# Substitutions in a nanobody designed against rat CD59

The target was the UPAR/Ly6 domain of CD59 glycoprotein from *Rattus norvegicus*.

Target sequence: LRCYNCLDPVSSCKTNSTCSPNLDACLVAVSGKQVYQQCWRFSDCNAKFILSRLEIANVQYRCCQADLCNKSFEDKPNNGAISLLGKT

Starting nanobody, numbered sequentially rather than by an antibody scheme: QVQLVESGGGSVQAGGSLRLSCAASGSTSSITGMGWFRQAPGKEREGVAALFWNIGLTYYADSVKGRFTVSLDNAKNTVYLQMNSLKPEDTALYYCAAMVFYYDSVTDEVYFNYWGQGTQVTVSA

Computed backbone of the complex, before any changes:
């Protein structure tokens, strides 16, 4: 799996890398004006772990498992989606 | 690259049954979910049923619970939709969809990356 890997870039993130074997997802996270893009553990794709690991007070995020899928928080598919809330 | 081919659509009277099939081909090893959407004339496309094996979830829309069953044949990379007790309101173009996991925390939604061409289901009164 390859992910974008940038620490709070002012412009678009251009740095990417192959993740370590234990990191099987890509993360893009936003907290205020700060942007985080890195390899991530799929099991840690939740607000609790993201807030604690990045040491931030609030977050909006996306987790994905395709190569280079964490390019921008503004880029998302606009096709069909399924809400996870209330659908267990 | 993933290609999805639907089959099994057709016309049936209310109370009848149909079984839809969708075969996935190409780079299928990264797929983490498959399912079905539908779009009736004048309406937005809606999720009908899906399997998300990477998170261990099965989804059904409230309007189809108890009547439709989604299932997967792992060996064939094929998802099925068994539709029982069909109603005229189920008339729509049914699309197969597949996902490489993509989750958005703002909407709490997962998004499907691959789509079939659709198969028509028509239920007459």
């Amino acid at each position: 799996l390859r992910c974008y890997n940038c620490l709070d870039p002012v412009s678009s993130c251009k740095t990417n890398s192959t993740c370590s074997p234990n990191l099987d997802a890509c993360l893009v996270a936003v907290s205020g004006k700060q942007v985080y893009q890195q390899c991530w553990r799929f099991s840690d794709c939740n607000a609790k772990f993201i807030l604690s690991r990045l040491e931030i007070a609030n977050v909006q995020y996306r987790c994905c498992q395709a190569d280079l899928c964490n390019k921008s928080f503004e880029d998302k598919p606009n096709n069909g989606a399924i809400s996870l809330l209330g659908k267990t | 690259q993933v290609q999805l081919v639907e089959s099994g659509g057709g016309s049936v009277q209310a109370g009848g049954s149909l079984r839809l099939s969708c075969a996935a081909s190409g780079s299928t090893s990264s797929i983490t979910g498959m399912g079905w959407f539908r779009q009736a004339p004048g309406k937005e496309r809606e999720g009908v049923a899906a399997l998300f094996w990477n998170i261990g979830l099965t989804y059904y829309a409230d309007s189809v619970k108890g009547r439709f069953t989604v299932s997967l044949d792992n060996a064939k990379n094929t998802v099925y939709l068994q539709m029982n007790s069909l109603k005229p309101e189920d008339t729509a173009l049914y699309y197969c969809a597949a996902m490489v996991f993509y989750y958005d925390s703002v909407t709490d939604e997962v998004y499907f990356n691959y789509w079939g061409q659709g198969t028509q289901v028509t239920v007459s009164a």

All structures and outcomes described here were predicted computationally and have not been verified by experiment.

## 1. Tyr59→Trp + Asp104→Gly

In the starting nanobody, the first template, CDR2 Tyr59 touched target Ile82 and Lys87, while CDR3 Asp104 formed salt bridges with target Arg62 and Lys76. The calculation strongly disfavored the variant, and the template was kept. No reliable binding pose emerged. Lost charge pairing, a more flexible loop or the bulkier indole could each have been responsible.

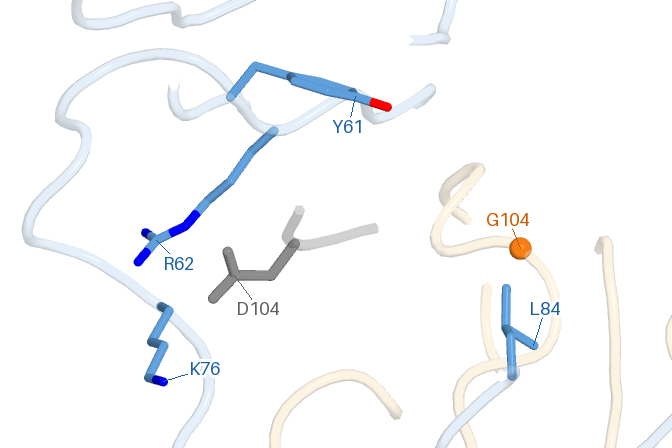
Asp104→Gly, superimposed on the template pose near target Arg62 and Lys76, with the old side chain gray, the new one orange and target residues blue. These views use one predicted model apiece and draw its polar contacts as dashes; the text follows the consensus of the predictions, so the two can differ.

## 2. Phe101→Tyr + Asp108→Glu

In CDR3, Phe101 lay against target Phe42, Cys63 and Gln65, and Asp108 against target Leu84 and Leu85. This pair was favored and entered the template. Tyr101 preserved the ring's contacts and the backbone hydrogen bond to Gln65, whereas Glu108 kept only the backbone bond to Leu84. These contacts did not explain the gain.

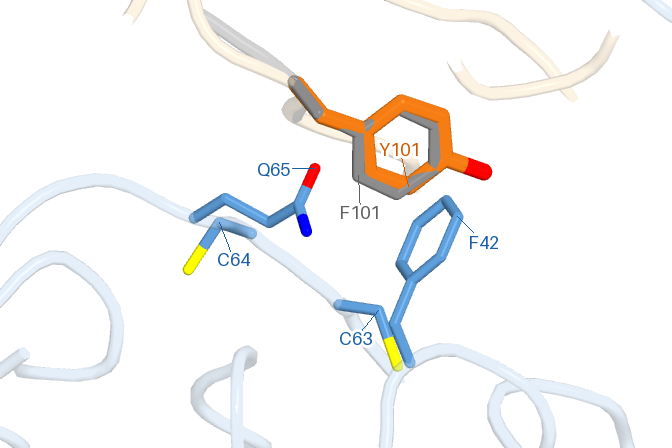
Phe101→Tyr beside target Phe42, Cys63 and Gln65.

## 3. Val106→Thr + Glu108→Asp

CDR3 Val106 contacted target Gln60 and Phe73, and Glu108 shared a backbone hydrogen bond with target Leu84. The calculation showed no clear preference, so the template stood. Threonine, similar in shape to valine, kept the same neighbors, and Asp108 recovered its hydrogen bond to the target Leu85 backbone. Unless opposing effects cancelled, either acid suited position 108.

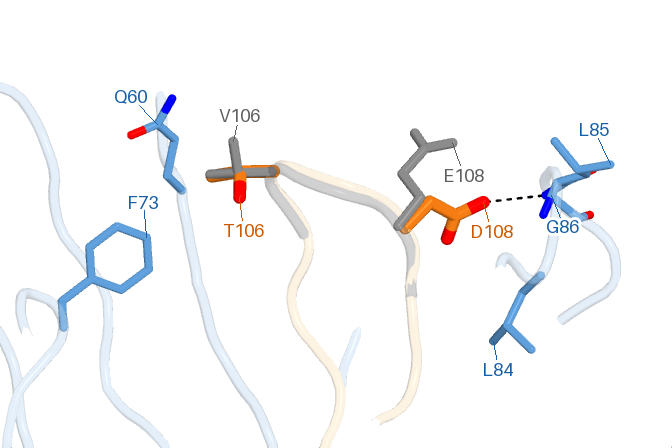
Val106→Thr and Glu108→Asp with target Gln60, Phe73, Leu84 and Leu85.

## 4. Val106→Ser + Glu109→Thr

Binder Val106 rested on target Gln60 and Phe73, while Glu109, further along CDR3, lay along target Ala81, Ile82 and Ser83. The variant was heavily disfavored and could not be placed reliably on the target. Shortening both side chains may have removed too much packing, but their effects were not separated.

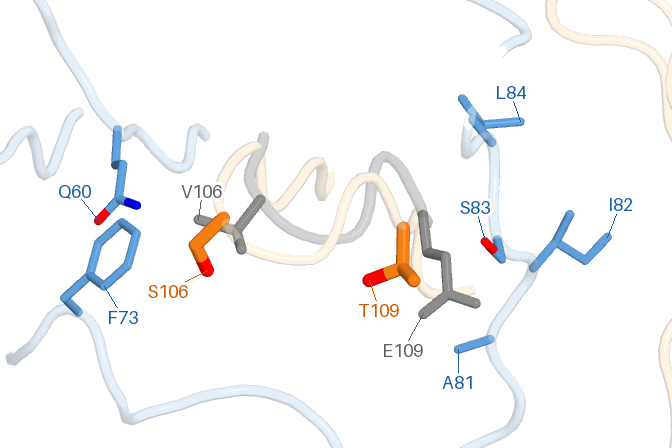
Val106→Ser and Glu109→Thr near target Gln60, Phe73 and Ala81 to Leu84.

## 5. Asn54→Lys

CDR2 Asn54 touched target Phe42 and hydrogen-bonded to target Gln65. On its own, this substitution was strongly disfavored by the calculation, which found no dependable pose. A compact, neutral amide can both donate and accept hydrogen bonds, and the longer, positively charged lysine probably could not reproduce its fit.

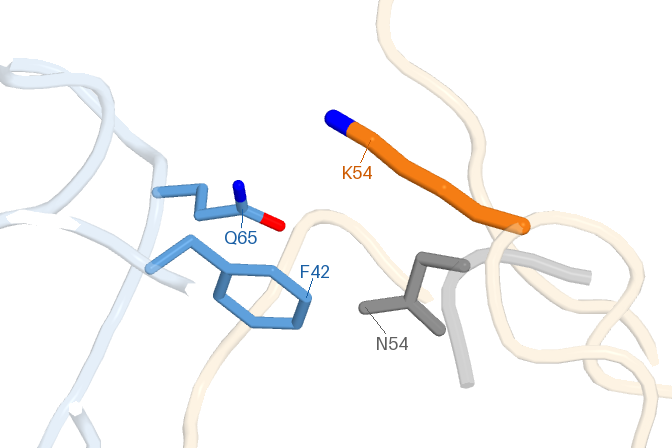
Asn54→Lys, overlaid on the template pose beside target Phe42 and Gln65.

## 6. Leu57→Gln + Asp104→Trp

CDR2 Leu57 contacted target Lys87, and binder Asp104 formed a salt bridge with target Arg62. The pair was disfavored by a wide margin, with no convincing complex. Position 104 had now fared badly with both a very small and a very large replacement, suggesting a need for aspartate, although each came with another substitution.

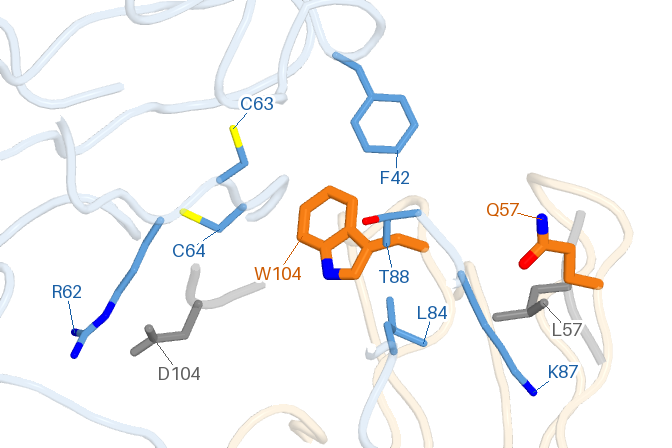
Leu57→Gln and Asp104→Trp, overlaid on the template pose near target Arg62, Leu84 and Lys87.

## 7. Phe52→Tyr + Tyr101→Asn

CDR2 Phe52 touched target Ile82, while binder Tyr101 lay against target Phe42, Cys63 and Gln65. The calculation sharply disfavored this combination. Tyr52 made no persistent contact, and Asn101 retained only Gln65. The pose shifted, separating framework Phe37 from target Gly80 and Ala81, and binder Ile55 from Phe42. Losing the ring at 101 plausibly removed an anchor, though the added hydroxyl at 52 may also have mattered.

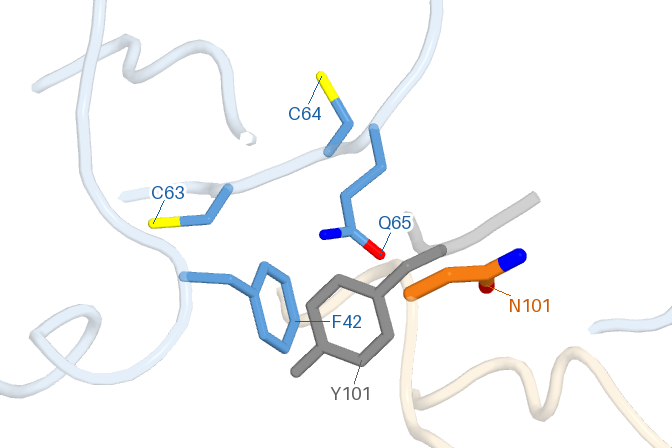
Tyr101→Asn beside target Phe42, Cys63 and Gln65.

## 8. Leu57→Phe + Tyr111→Phe

Binder Leu57 met target Lys87, and CDR3 Tyr111 rested on target Pro77 and Ala81. The variant was neither favored nor disfavored and was not adopted. Both new rings preserved those contacts, and binder Phe57 and Ile55 also reached target Leu84. The Tyr111 hydroxyl therefore appeared dispensable, and the extra hydrophobic contact brought no evident benefit.

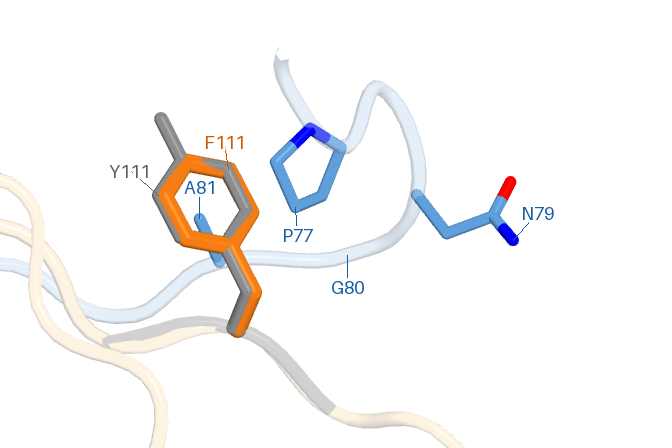
Tyr111→Phe near target Pro77, Gly80 and Ala81.

## 9. Tyr102→Asp + Val106→Ser

CDR3 Tyr102 contacted target Arg62, Cys64 and Pro77, hydrogen-bonding to Arg62 and the target Asp75 backbone. Binder Val106 touched target Gln60 and Phe73. The calculation favored the variant, which became the template.

Asp102 formed a salt bridge with Arg62, while binder Asp104 lost its own. Ser106 stayed against Gln60 and hydrogen-bonded to target Lys76, and binder Glu108 gained contact with target Leu85. Small acidic and polar groups may have complemented this basic patch better, but neither substitution could be credited alone. Ser106 had also appeared in variant 4, so its partner evidently mattered.

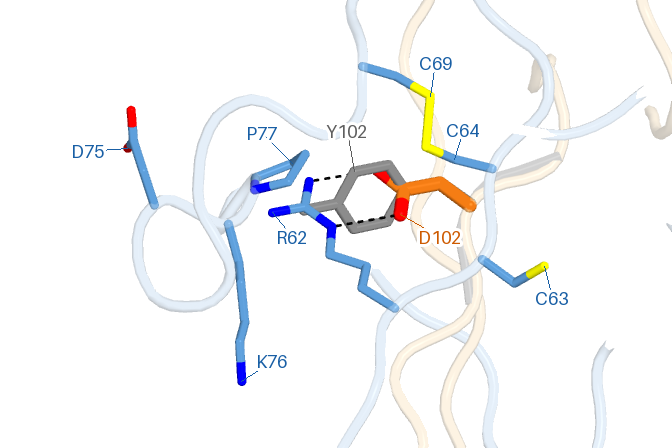
Tyr102→Asp among target Arg62, Cys64, Asp75, Lys76 and Pro77.

## 10. Tyr59→Phe

Binder Tyr59 leaned on target Ile82. The calculation was essentially indifferent to this substitution, and tyrosine was retained. Phe59 made the same contact, suggesting that the ring, rather than its hydroxyl, served this nonpolar neighbor.

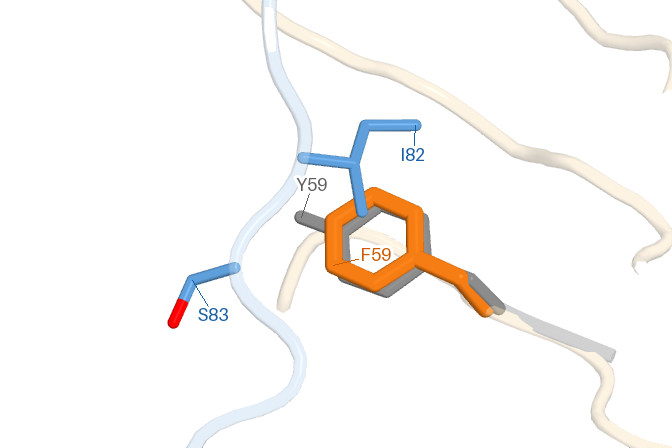
Tyr59→Phe beside target Ile82 and Ser83.

## 11. Asp102→Tyr + Tyr111→His

Binder Asp102 paired with target Arg62 and touched Cys64, while binder Tyr111 covered target Lys76, Pro77 and Ala81. This variant was strongly disfavored, and its pose was uncertain. Tyr102 had supported a defined complex in earlier templates, which cast suspicion on the smaller, more polar histidine, although removing the salt bridge may have contributed.

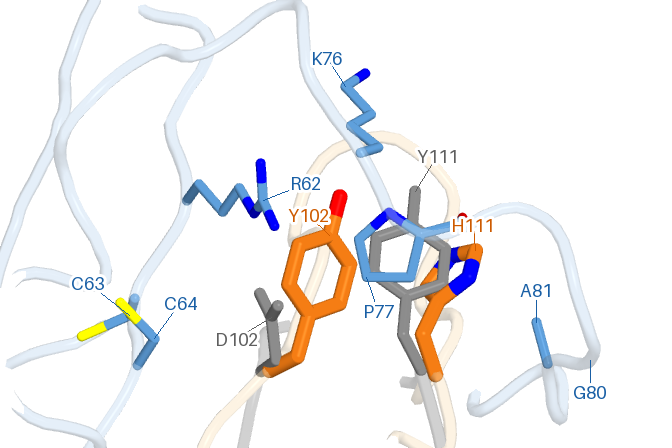
Asp102→Tyr and Tyr111→His, superimposed on the template pose near target Arg62, Lys76, Pro77 and Ala81.

## 12. Phe52→Ile

The ring of binder Phe52 contacted target Ile82. Isoleucine was favored by the calculation and carried into the template. Ile52 had no consistent target contact, so the contacts offered no explanation. Tyr52 had also lacked one in variant 7, and a smaller aliphatic residue may simply have fitted better within the nanobody.

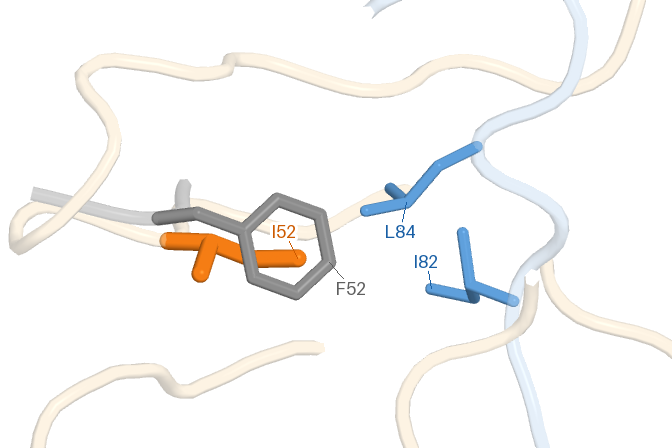
Phe52→Ile near target Ile82 and Leu84.

## 13. Ile55→Leu + Glu109→Thr

CDR2 Ile55 bridged target Phe42 and Leu84, and binder Glu109 ran along target Ala81 to Ser83. The pair was disfavored. Leu55 only grazed its neighbors, and Thr109 lost Ala81. Binder Asn54 gained contact with Phe42, but framework Arg45 lost its hydrogen bond to target Asn79, and binder Val110 its packing against target Ile82. Altered branching at either substituted position may have loosened the fit.

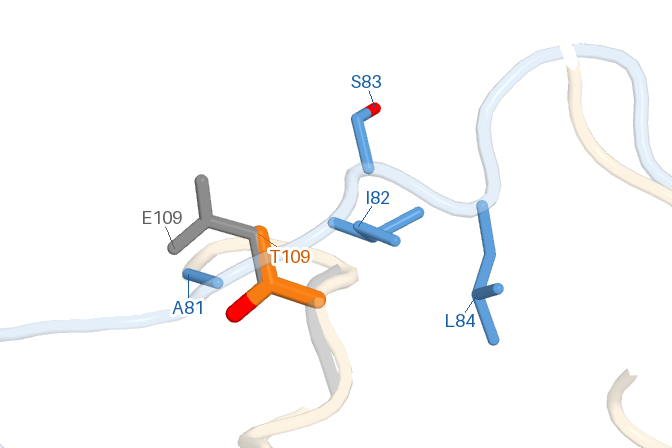
Glu109→Thr alongside target Ala81, Ile82 and Ser83.

## 14. Tyr101→Leu + Asp104→Glu

Binder Tyr101 touched target Phe42 and Gln65, while binder Asp104 lay against target Arg62 and formed a salt bridge with target Lys76. The calculation heavily disfavored the variant and yielded no trustworthy pose. Hydrophobic character at 101 and negative charge at 104 were both preserved, so ring shape, side-chain length or both probably mattered.

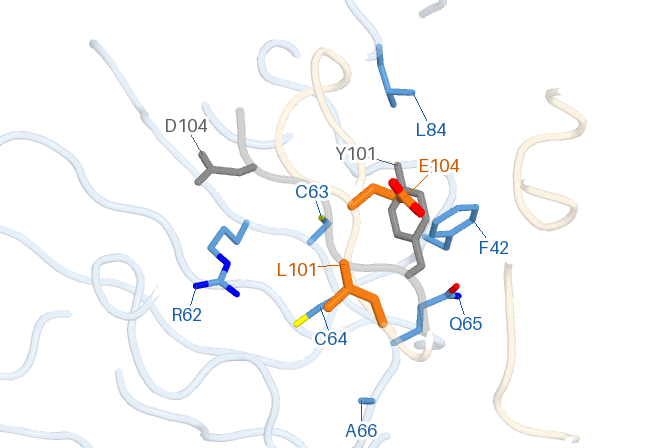
Tyr101→Leu and Asp104→Glu, overlaid on the template pose near target Phe42, Arg62 and Gln65.

## 15. Val100→Ile + Ser105→Tyr

In CDR3, Val100 contacted target Gln65 and Ala66, and Ser105 hydrogen-bonded to target Gln60 and the Tyr61 backbone. Together the substitutions were strongly disfavored. Ile100 kept valine's contacts, whereas Tyr105 retained the backbone pairing with Tyr61 but lost serine's other hydrogen bonds. Binder Arg45, Tyr103 and Ser106 also lost interactions with target Asn79, Tyr61 and Lys76, respectively. The bulky ring against the target strand seemed the likelier cause, though it was not tested alone.

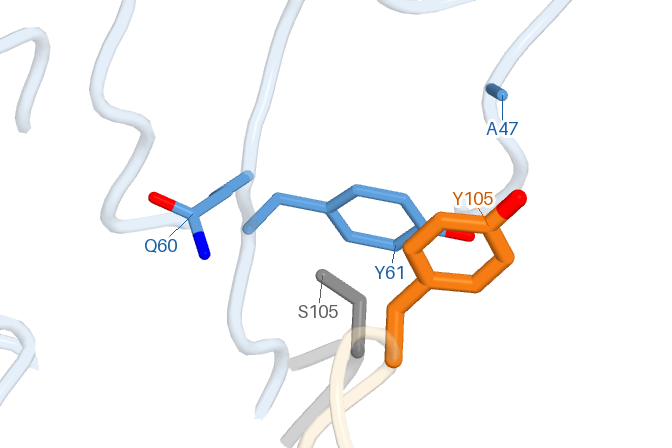
Ser105→Tyr near target Ala47, Gln60 and Tyr61.

## 16. Glu109→Gln + Tyr111→Trp

Binder Glu109 contacted target Ala81 to Ser83, and binder Tyr111 met target Lys76, Pro77 and Ala81. The calculation disfavored this pair. Those contacts persisted, Trp111 added target Gly80, and binder Asn54 reached target Phe42. However, binder Ser106 lost its hydrogen bond to Lys76, and framework Trp115 left target Asn79. The larger ring may have disturbed this target loop, or the charge at 109 may have been useful.

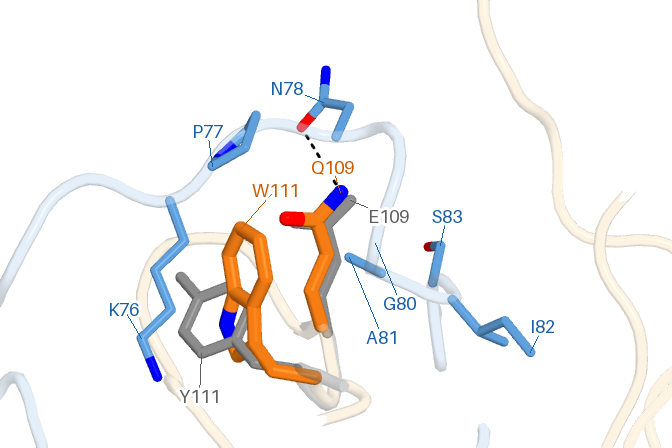
Glu109→Gln and Tyr111→Trp with target Lys76, Pro77 and Gly80 to Ser83.

## 17. Tyr59→Arg + Tyr101→Leu

Binder Tyr59 rested on target Ile82, and binder Tyr101 on target Phe42 and Gln65. Replacing both rings was sharply disfavored, and no credible pose remained. Leu101 was shared with variant 14, consistent with an aromatic preference there, although a charged arginine beside Ile82 could also have been costly.

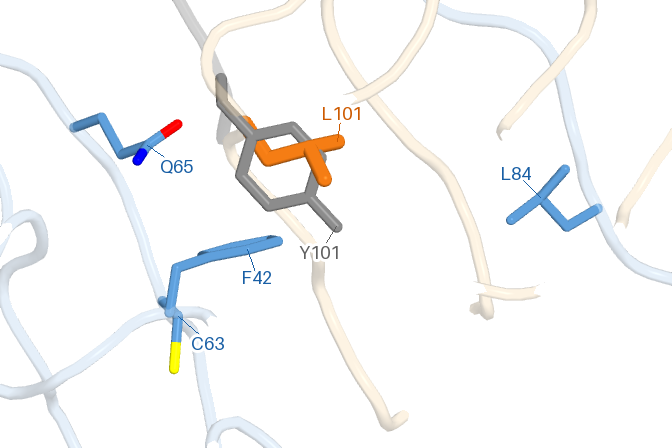
Tyr101→Leu among target Phe42, Cys63, Gln65 and Leu84.

## Final design and target preferences

The best design was variant 12, carrying Phe52→Ile + Phe101→Tyr + Tyr102→Asp + Val106→Ser + Asp108→Glu. It was strongly favored over the starting nanobody, and its interface was predicted with confidence.

Final sequence: QVQLVESGGGSVQAGGSLRLSCAASGSTSSITGMGWFRQAPGKEREGVAALIWNIGLTYYADSVKGRFTVSLDNAKNTVYLQMNSLKPEDTALYYCAAMVYDYDSSTEEVYFNYWGQGTQVTVSA

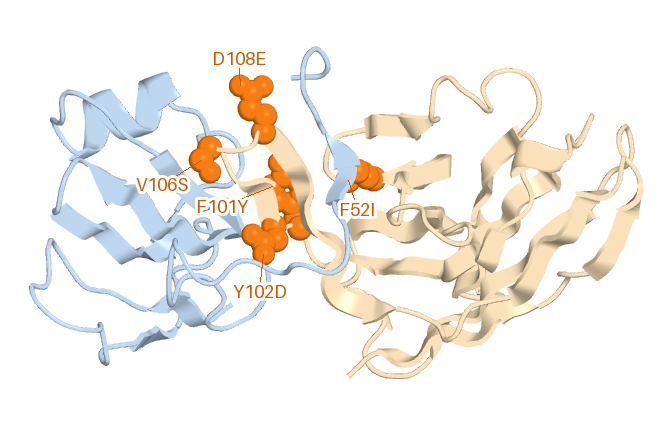
The final complex, with the target pale blue, the binder pale orange and side chains that differ from the start shown as orange spheres.

CDR3 carried most of the modelled interface. Binder residues 101, 103 and 105 paired through their backbones with target Gln65, Cys63 and Tyr61, and binder residues 108, 110 and 112 with target Leu84, Ile82 and Gly80. Framework Phe37, Arg45 and Trp115 supported the target segment from Asn79 to Ile82.

On the binder, the predictions favored an aromatic ring at 101 against target Phe42, short acids at 102 and 104 facing target Arg62 and Lys76, and small hydroxyl-bearing residues at 105 and 106 near target Gln60. They also favored keeping Glu109 and a tyrosine or phenylalanine at 111 against target Pro77. In CDR2, they favored Ile52, Asn54, Ile55 and a six-membered aromatic ring at 59 beside target Ile82. Only positions 52, 54 and 59 were varied singly, so the other preferences were less certain.

The predictions argued against lysine at binder position 54 and, on the evidence of paired substitutions, against removing the ring at 101, resizing Asp104, adding bulk at 105, shortening Glu109 or placing histidine or tryptophan at 111.